Designing a minibinder for a bacterial STAS/SEC14 domain-containing protein

The surface covered by the binder was a mostly helical patch on a bacterial STAS/SEC14 domain-containing protein. A proline, a leucine, a tyrosine and a phenylalanine gave it a hydrophobic middle, bordered by polar and acidic side chains. The binder was a helical miniprotein of 66 residues.

Target sequence: MEYTITPSVDGMCIILKVKGNITRKSALQMNLEAHALGRQLQIKRYYVDATEARNADNPLEDYDLAHSDMRQTEGIDKQALVAALISPDDHSHDFMETVSKNAGLHFKLFTDPDEAKRYLKETILG

Starting binder: SAEYREARRQAERILRRFAGSPREAAEVLLDIYQAMEQSGDRDPDIDEVLLDLLEEYGVPLPRRPR

Computed backbone of the complex, before any changes:
């Protein structure tokens, strides 16, 4: 798995671009790096371009990522707002969206980049 | 099978972490099973493990034909 992490030009969000197979371990590592940058820049919104990536985990690994790794690991912002852009025919992330929502995480899938960016811009974080 | 046993060990670890009672264990298993149904993300070994554990906790569900 390869990824890049950069702040957006307007400073609204952290941008992740991901390529290859996403696993529980690699997802946690990537999120720790992204959230460290977000903490440094005081950014709580994340845009994940996963159009060249695929979730390679089984449902039990996805459940653990959401309910254990993301909920309980030091350095993860549990209030982070995440919009993930996926290919329209890529269903490999659907279970992760469901279990993330059930774990109280703010992770949502999009197939339209304008909708994803509008969601990040317009959602109130409190 | 080795895949079934590994998935079963993982599910049991999840229950030890998240369930403080047999009722809560059944609820966790149902949440996972229903999320798999909703998303369409099927894994035959995990599906079998969840159905076996649910039955052991007193919540038998219909098994899908192949």

Initially, binder helix 1 ran past target L60, Y63, D64, H67 and S68. Helix 2 stretched from target Y63 to F95, and helix 3 supplied I46 beside target P59. Apart from target R24, residues mentioned here with numbers below 50 belong to the binder, and higher ones to the target.

All structures and outcomes here reflect a computer model's picture of the interface, and none was measured in a lab. Each mutant was made from, and compared with, the best design so far, called the incumbent.

1. The first mutant combined I14V and I46M. Binder I14 had rested against target L60, Y63 and D64, and I46 against N58, P59 and L60. The pair was predicted to diminish binding greatly. No reliable bound arrangement emerged, so contacts could not explain the result, although disturbing two neighbours of L60 at once may have mattered.

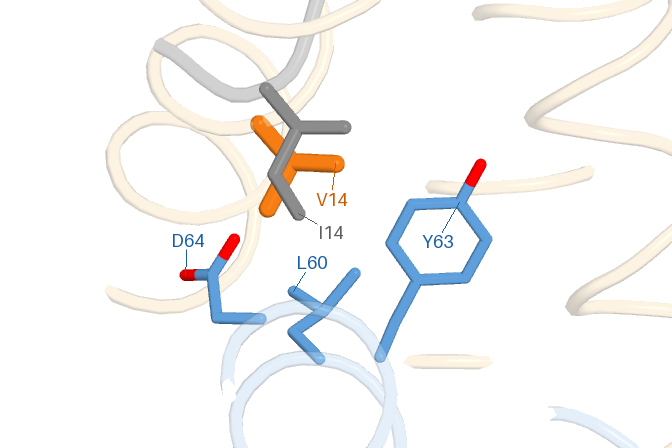
Binder substitution I14V near target L60, Y63 and D64, with the old side chain in gray, the new one in orange and target residues in blue. Dashes in these pictures mark polar contacts in a single prediction; a bond that most other predictions lack is treated as absent in the text.

2. I14V was next paired with Q38A. I14 had spanned target L60, Y63 and D64, while Q38 only grazed T98. This mutant was expected to be a weaker binder. V14 reached only Y63, A38 made no lasting contact, and binder A11 settled against L60. Valine is one carbon smaller than isoleucine and may have covered the patch less well in this setting.

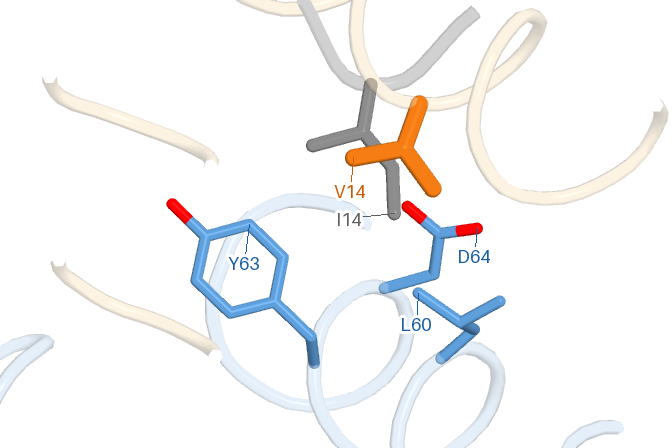
I14V beside target L60, Y63 and D64.

3. A11L and S39D replaced an alanine that brushed target L60 and a serine lying against D94 and F95. A much weaker binder was expected. L11 leaned on L60, while D39 kept F95 and hydrogen-bonded to T98 but left D94. Binder D41 also lost F95. Repulsion between the new carboxylate and D94 was a plausible contributor.

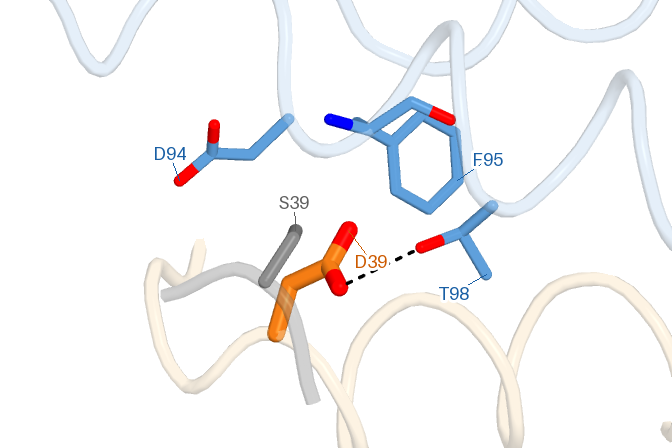
S39D with target D94, F95 and T98.

4. M36V shortened a side chain touching target P59 and F95, and D43Q altered a loop residue with no regular partner. Together they were predicted to diminish binding sharply. V36 kept both neighbours and Q43 reached N58 and P59, but binder R17 traded its salt bridge with target D64 for a hydrogen bond to S68. That trade, or valine's poorer fit to a helix, may have outweighed the additions.

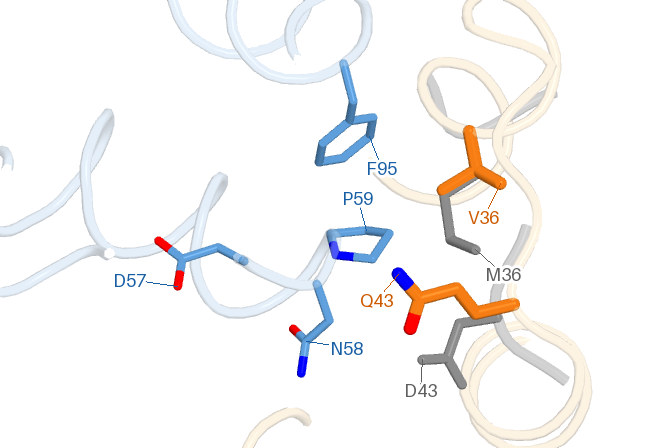
M36V and D43Q with target D57, N58, P59 and F95.

5. F18K and M36N changed the ring covering target Y63, H67 and S68 and the methionine bridging P59 and F95. The mutant was expected to be a far weaker binder. K18 offered only a hydrogen bond to the H67 backbone, N36 lost P59, and binder S39 left D94 and F95. New contacts elsewhere, including a backbone hydrogen bond from G40 to D94, apparently could not replace the lost hydrophobic cover.

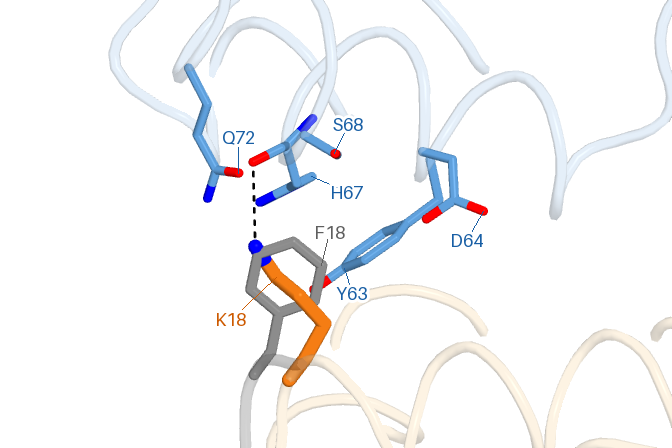
F18K among target Y63, D64, H67, S68 and Q72.

6. I14T and V28E affected two residues that shared target Y63, with I14 also touching L60 and D64. They were predicted to diminish binding heavily. Hydrogen bonds formed from T14 to D64, E28 to Y63 and Q38 to N102, yet T14 left L60 and Y63, and F18 lost all its partners. Polar groups are costly to strip of water, which probably made this a poor exchange.

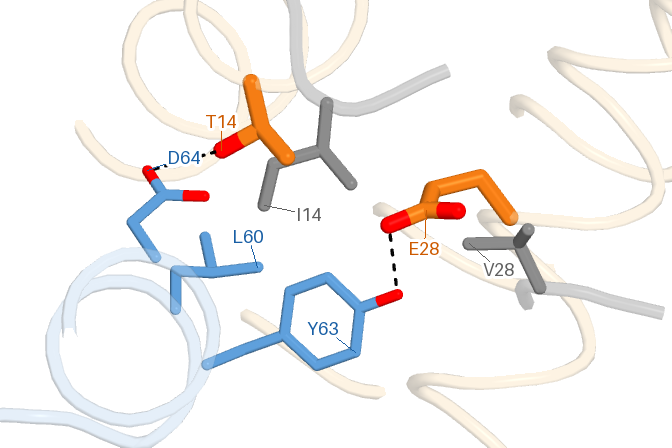
I14T and V28E near target L60, Y63 and D64.

7. Q10V and Q38L replaced glutamines that lay against target L60 and skimmed T98, respectively. The result was expected to be a much weaker binder. V10 retained L60, and L38 found no stable partner. Binder R13 took over the D64 salt bridge from R17 while approaching target R24, so a less favorable arrangement of charges may have contributed.

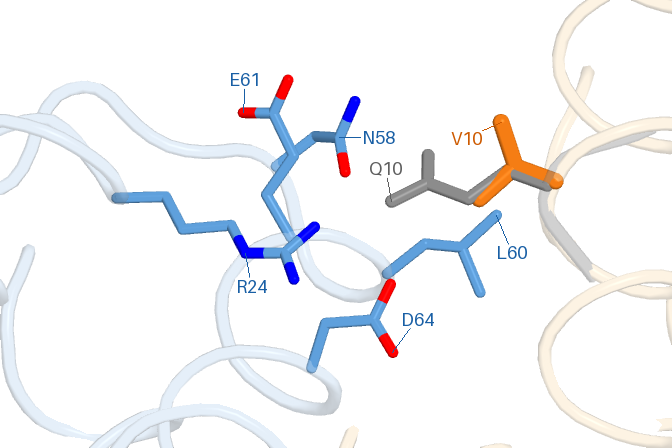
Q10V with target R24, N58, L60, E61 and D64.

8. A11S came with I14W. A11 had lightly touched target L60, and I14 had contacted L60, Y63 and D64. The combination was predicted to diminish binding. S11 stayed marginal, while W14 kept L60 and hydrogen-bonded to D64 but lost Y63. Although binder D31 and Q38 gained hydrogen bonds, Q10 left L60 and F18 left Y63 and H67, suggesting that the bulky indole displaced its neighbours.

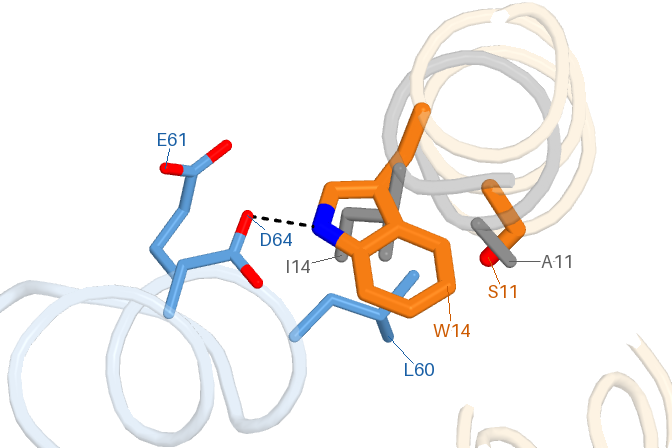
I14W and A11S near target L60, E61 and D64, with the old binder laid onto the new pose.

9. I14G removed the side chain facing target L60, Y63 and D64, and D41P replaced a loop aspartate touching F95 near acidic D62. This was expected to be a far weaker binder. The binder shifted, G14 scarcely reached L60, P41 had no consistent contact, and Q10 and F18 lost partners. Glycine may have loosened the helix, and proline may have reshaped the loop.

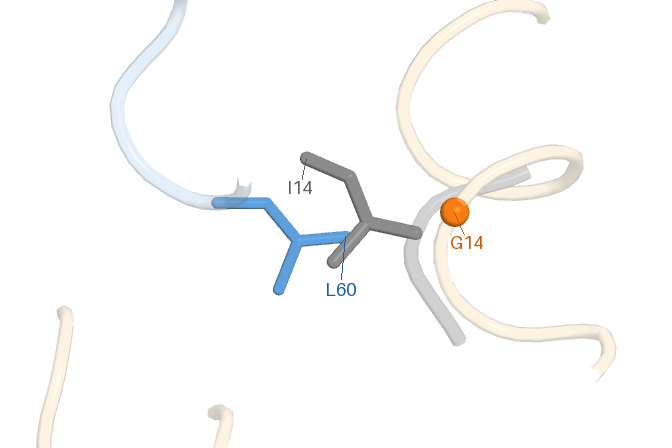
I14G beside target L60, with the old binder laid onto the new pose.

10. V28L and D41L put leucines where valine had met target Y63 and aspartate had met F95. They were predicted to diminish binding greatly. L28 kept Y63, and L41 touched P59 and F95 without the repulsion from D62. However, R17 lost its D64 salt bridge and S39 lost D94, so the extra bulk perhaps unsettled other parts of the interface.

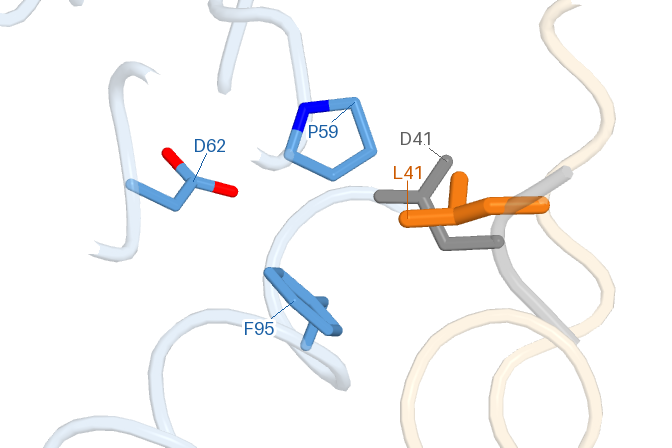
D41L with target P59, D62 and F95.

11. R17L replaced the arginine paired with target D64, and F18Y added a hydroxyl to the ring against Y63, H67 and S68. The expectation was a much weaker binder. Y18 kept those neighbours and added a hydrogen bond to the S68 backbone, whereas L17 disengaged. The missing salt bridge was the likeliest cause, though a cost from the hydroxyl could not be excluded.

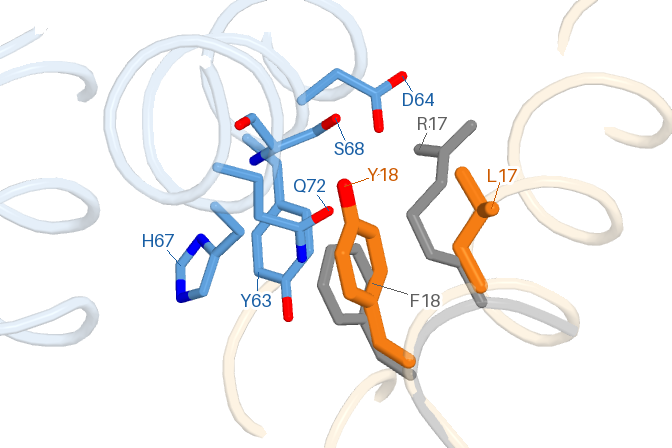
F18Y and R17L near target Y63, D64, H67, S68 and Q72.

12. A2R and A7L enlarged two alanines in helix 1, of which A2 had no regular target contact and A7 just reached L60. The pair was predicted to boost binding, and the mutant became the incumbent. R2 remained unengaged, while L7 brushed N58 and L60. These light contacts explained little, though leucine may have extended the hydrophobic cover and arginine may have complemented the acidic target from a distance.

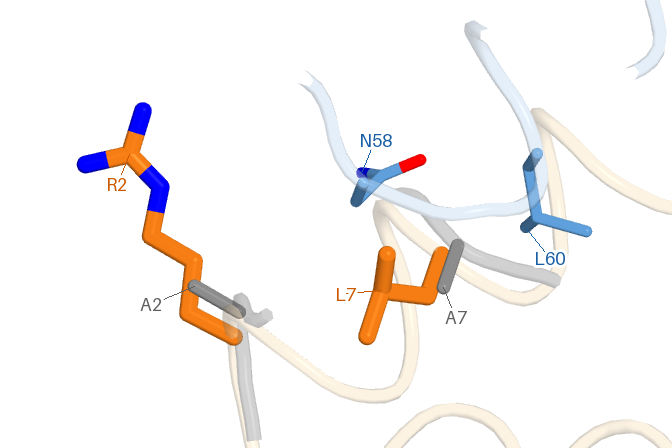
A7L and A2R with target N58 and L60.

13. F18L and S39T changed the ring against target Y63, H67 and S68 and the serine against D94 and F95. This mutant was expected to be a stronger binder and took over as incumbent. L18 kept Y63 and H67, while T39 added T98 to the serine's partners. Binder D31 also met Y63, and D41 moved clear of D62. Threonine's extra methyl and the smaller leucine may have improved the seating, but neither was tested alone.

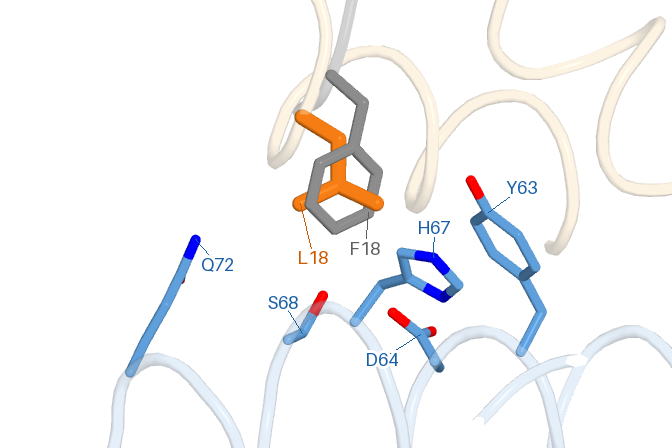
F18L among target Y63, D64, H67, S68 and Q72.

14. A26V and D47E altered positions in helices 2 and 3 that had no persistent contact with the target. Predicted binding was essentially unchanged, and the incumbent stayed. Neither new side chain engaged the target, which probably explained the indifference, although binder D41 did lose F95.

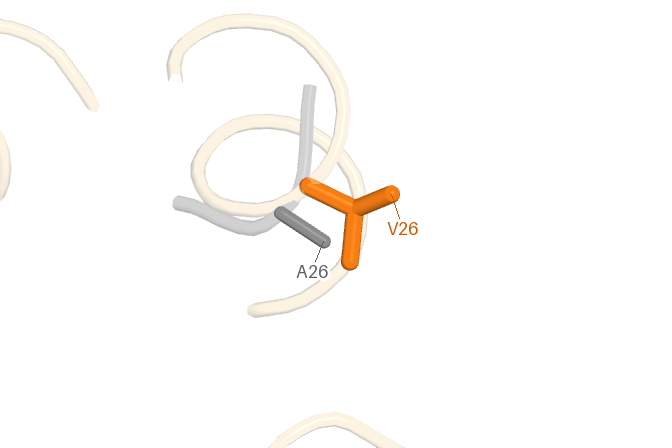
A26V, with no target residue close enough to be drawn.

15. I14V was combined with D41A, where I14 had touched target L60, Y63 and D64 and D41 had touched F95. The mutant was expected to bind about as well as the incumbent, which was retained. V14 held Y63 and D64, and A41 held F95. Binder A11 covered L60, L18 reached S68, and Q10 hydrogen-bonded to N58. Valine thus seemed tolerable when its surroundings compensated.

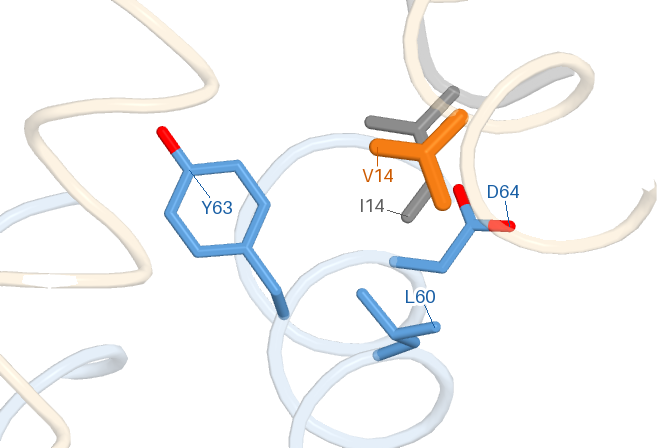
I14V facing target L60, Y63 and D64.

16. A11V enlarged the alanine grazing target L60, and L18F restored phenylalanine where leucine had met Y63 and H67. These substitutions were predicted to diminish binding. V11 sat against L60 and F18 regained S68, but Q10 lost E61, D31 lost Y63, T39 lost T98, and D41 again approached D62. This reversal of earlier gains hinted that leucine seated the binder better, though V11 could also have been responsible.

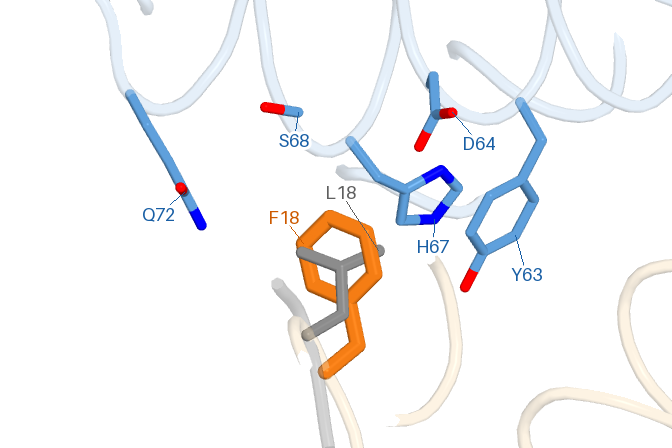
L18F with target Y63, D64, H67, S68 and Q72.

17. L7F and D31P replaced a leucine that rested on target L60 in the incumbent and an aspartate lying against Y63. A far weaker binder was expected. The binder could not be placed with confidence, leaving no contacts to interpret. Proline lacks the backbone amide hydrogen that a helix needs and may have disrupted helix 2, while the effect of F7 remained unknown.

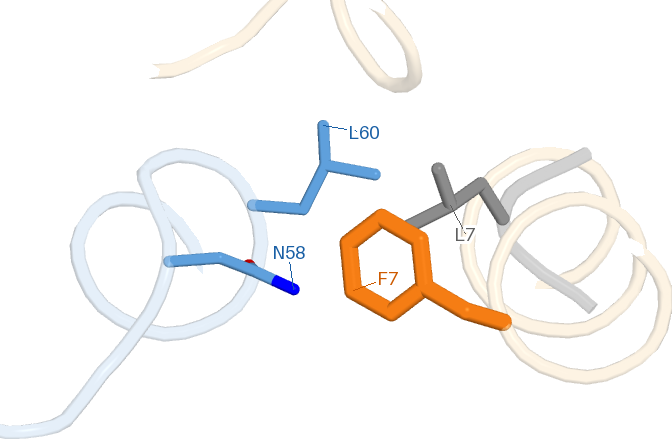
L7F near target N58 and L60, with the mutant laid onto the earlier design's pose.

18. Q10R accompanied I32W. Q10 had touched target L60 and hydrogen-bonded to E61, while I32 had nestled against L60 and Y63. The two were predicted to diminish binding severely. Again there was no trustworthy complex to inspect, but tryptophan was plausibly too large for so central a position.

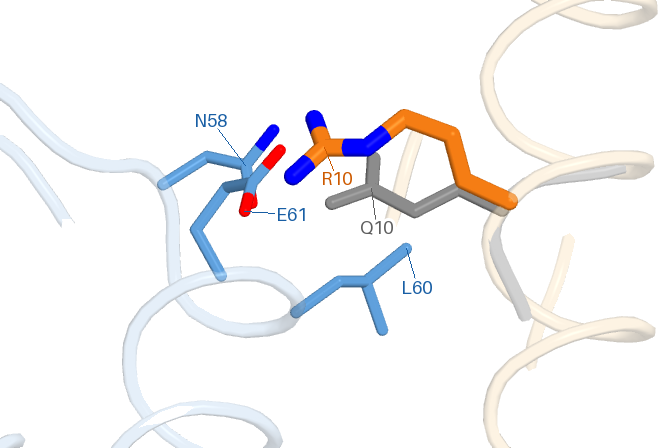
Q10R near target N58, L60 and E61, with the mutant laid onto the earlier design's pose.

19. Q10R and R17L replaced the glutamine contacting target L60 and E61 and the arginine paired with D64. This mutant was expected to be a weaker binder. R10 kept L60 and formed a salt bridge with E61, but sat near the like charge of target R24, while L17 only skimmed D64 and S68. The new ion pair apparently did not make up for the old one.

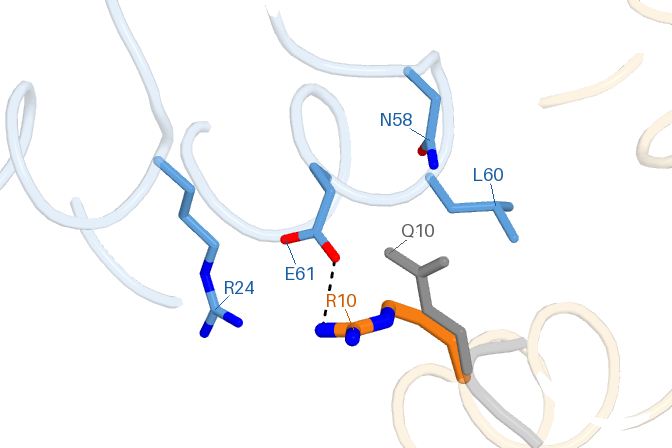
Q10R with target R24, N58, L60 and E61.

The best design overall was mutant 13, which carried A2R, A7L, F18L and S39T. Its interface was modelled with confidence, and it was expected to be a much stronger binder than the starting design.

Final binder: SREYRELRRQAERILRRLAGSPREAAEVLLDIYQAMEQTGDRDPDIDEVLLDLLEEYGVPLPRRPR

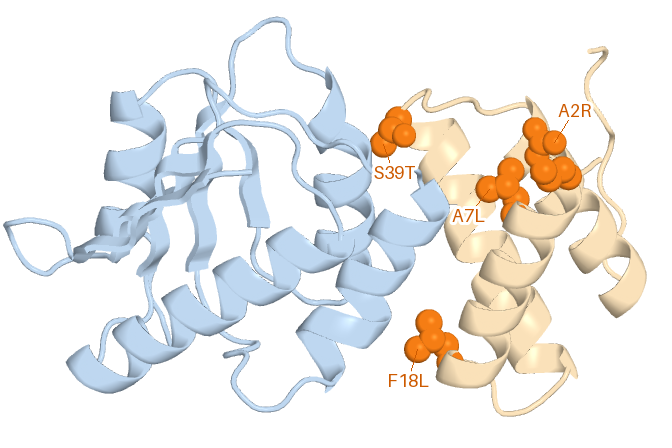
The whole final complex, with the target in pale blue, the binder in pale orange and side chains that differ from the start as orange spheres.

The predictions favored medium-sized aliphatic side chains over the target's hydrophobic middle. Binder I14 and I32 covered target L60 and Y63, supported by L7 and I46 at L60 and by L18 and V28 at Y63. M36 bridged target P59 and F95, with A35 and D41 also beside F95. Leucine at 18 and a small, neutral threonine at 39 were favored together, as were R2 and L7. Because every mutant carried two substitutions, individual preferences remained inferences.

At the rim, the predictions favored an arginine at binder position 17 paired with target D64, since every mutant seen to lose that pairing was expected to be a weaker binder. The best design also kept Q10 as a neutral hydrogen-bonding partner for target E61.

They disfavored combinations that put polar residues at binder positions 14, 18, 28 or 36, tryptophan at 14 or 32, an acid at 39, or glycine or proline within the contacting helices. Added hydrogen bonds or hydrophobic bulk generally did not help predicted binding when they came at the cost of existing cover over target L60, Y63 and F95.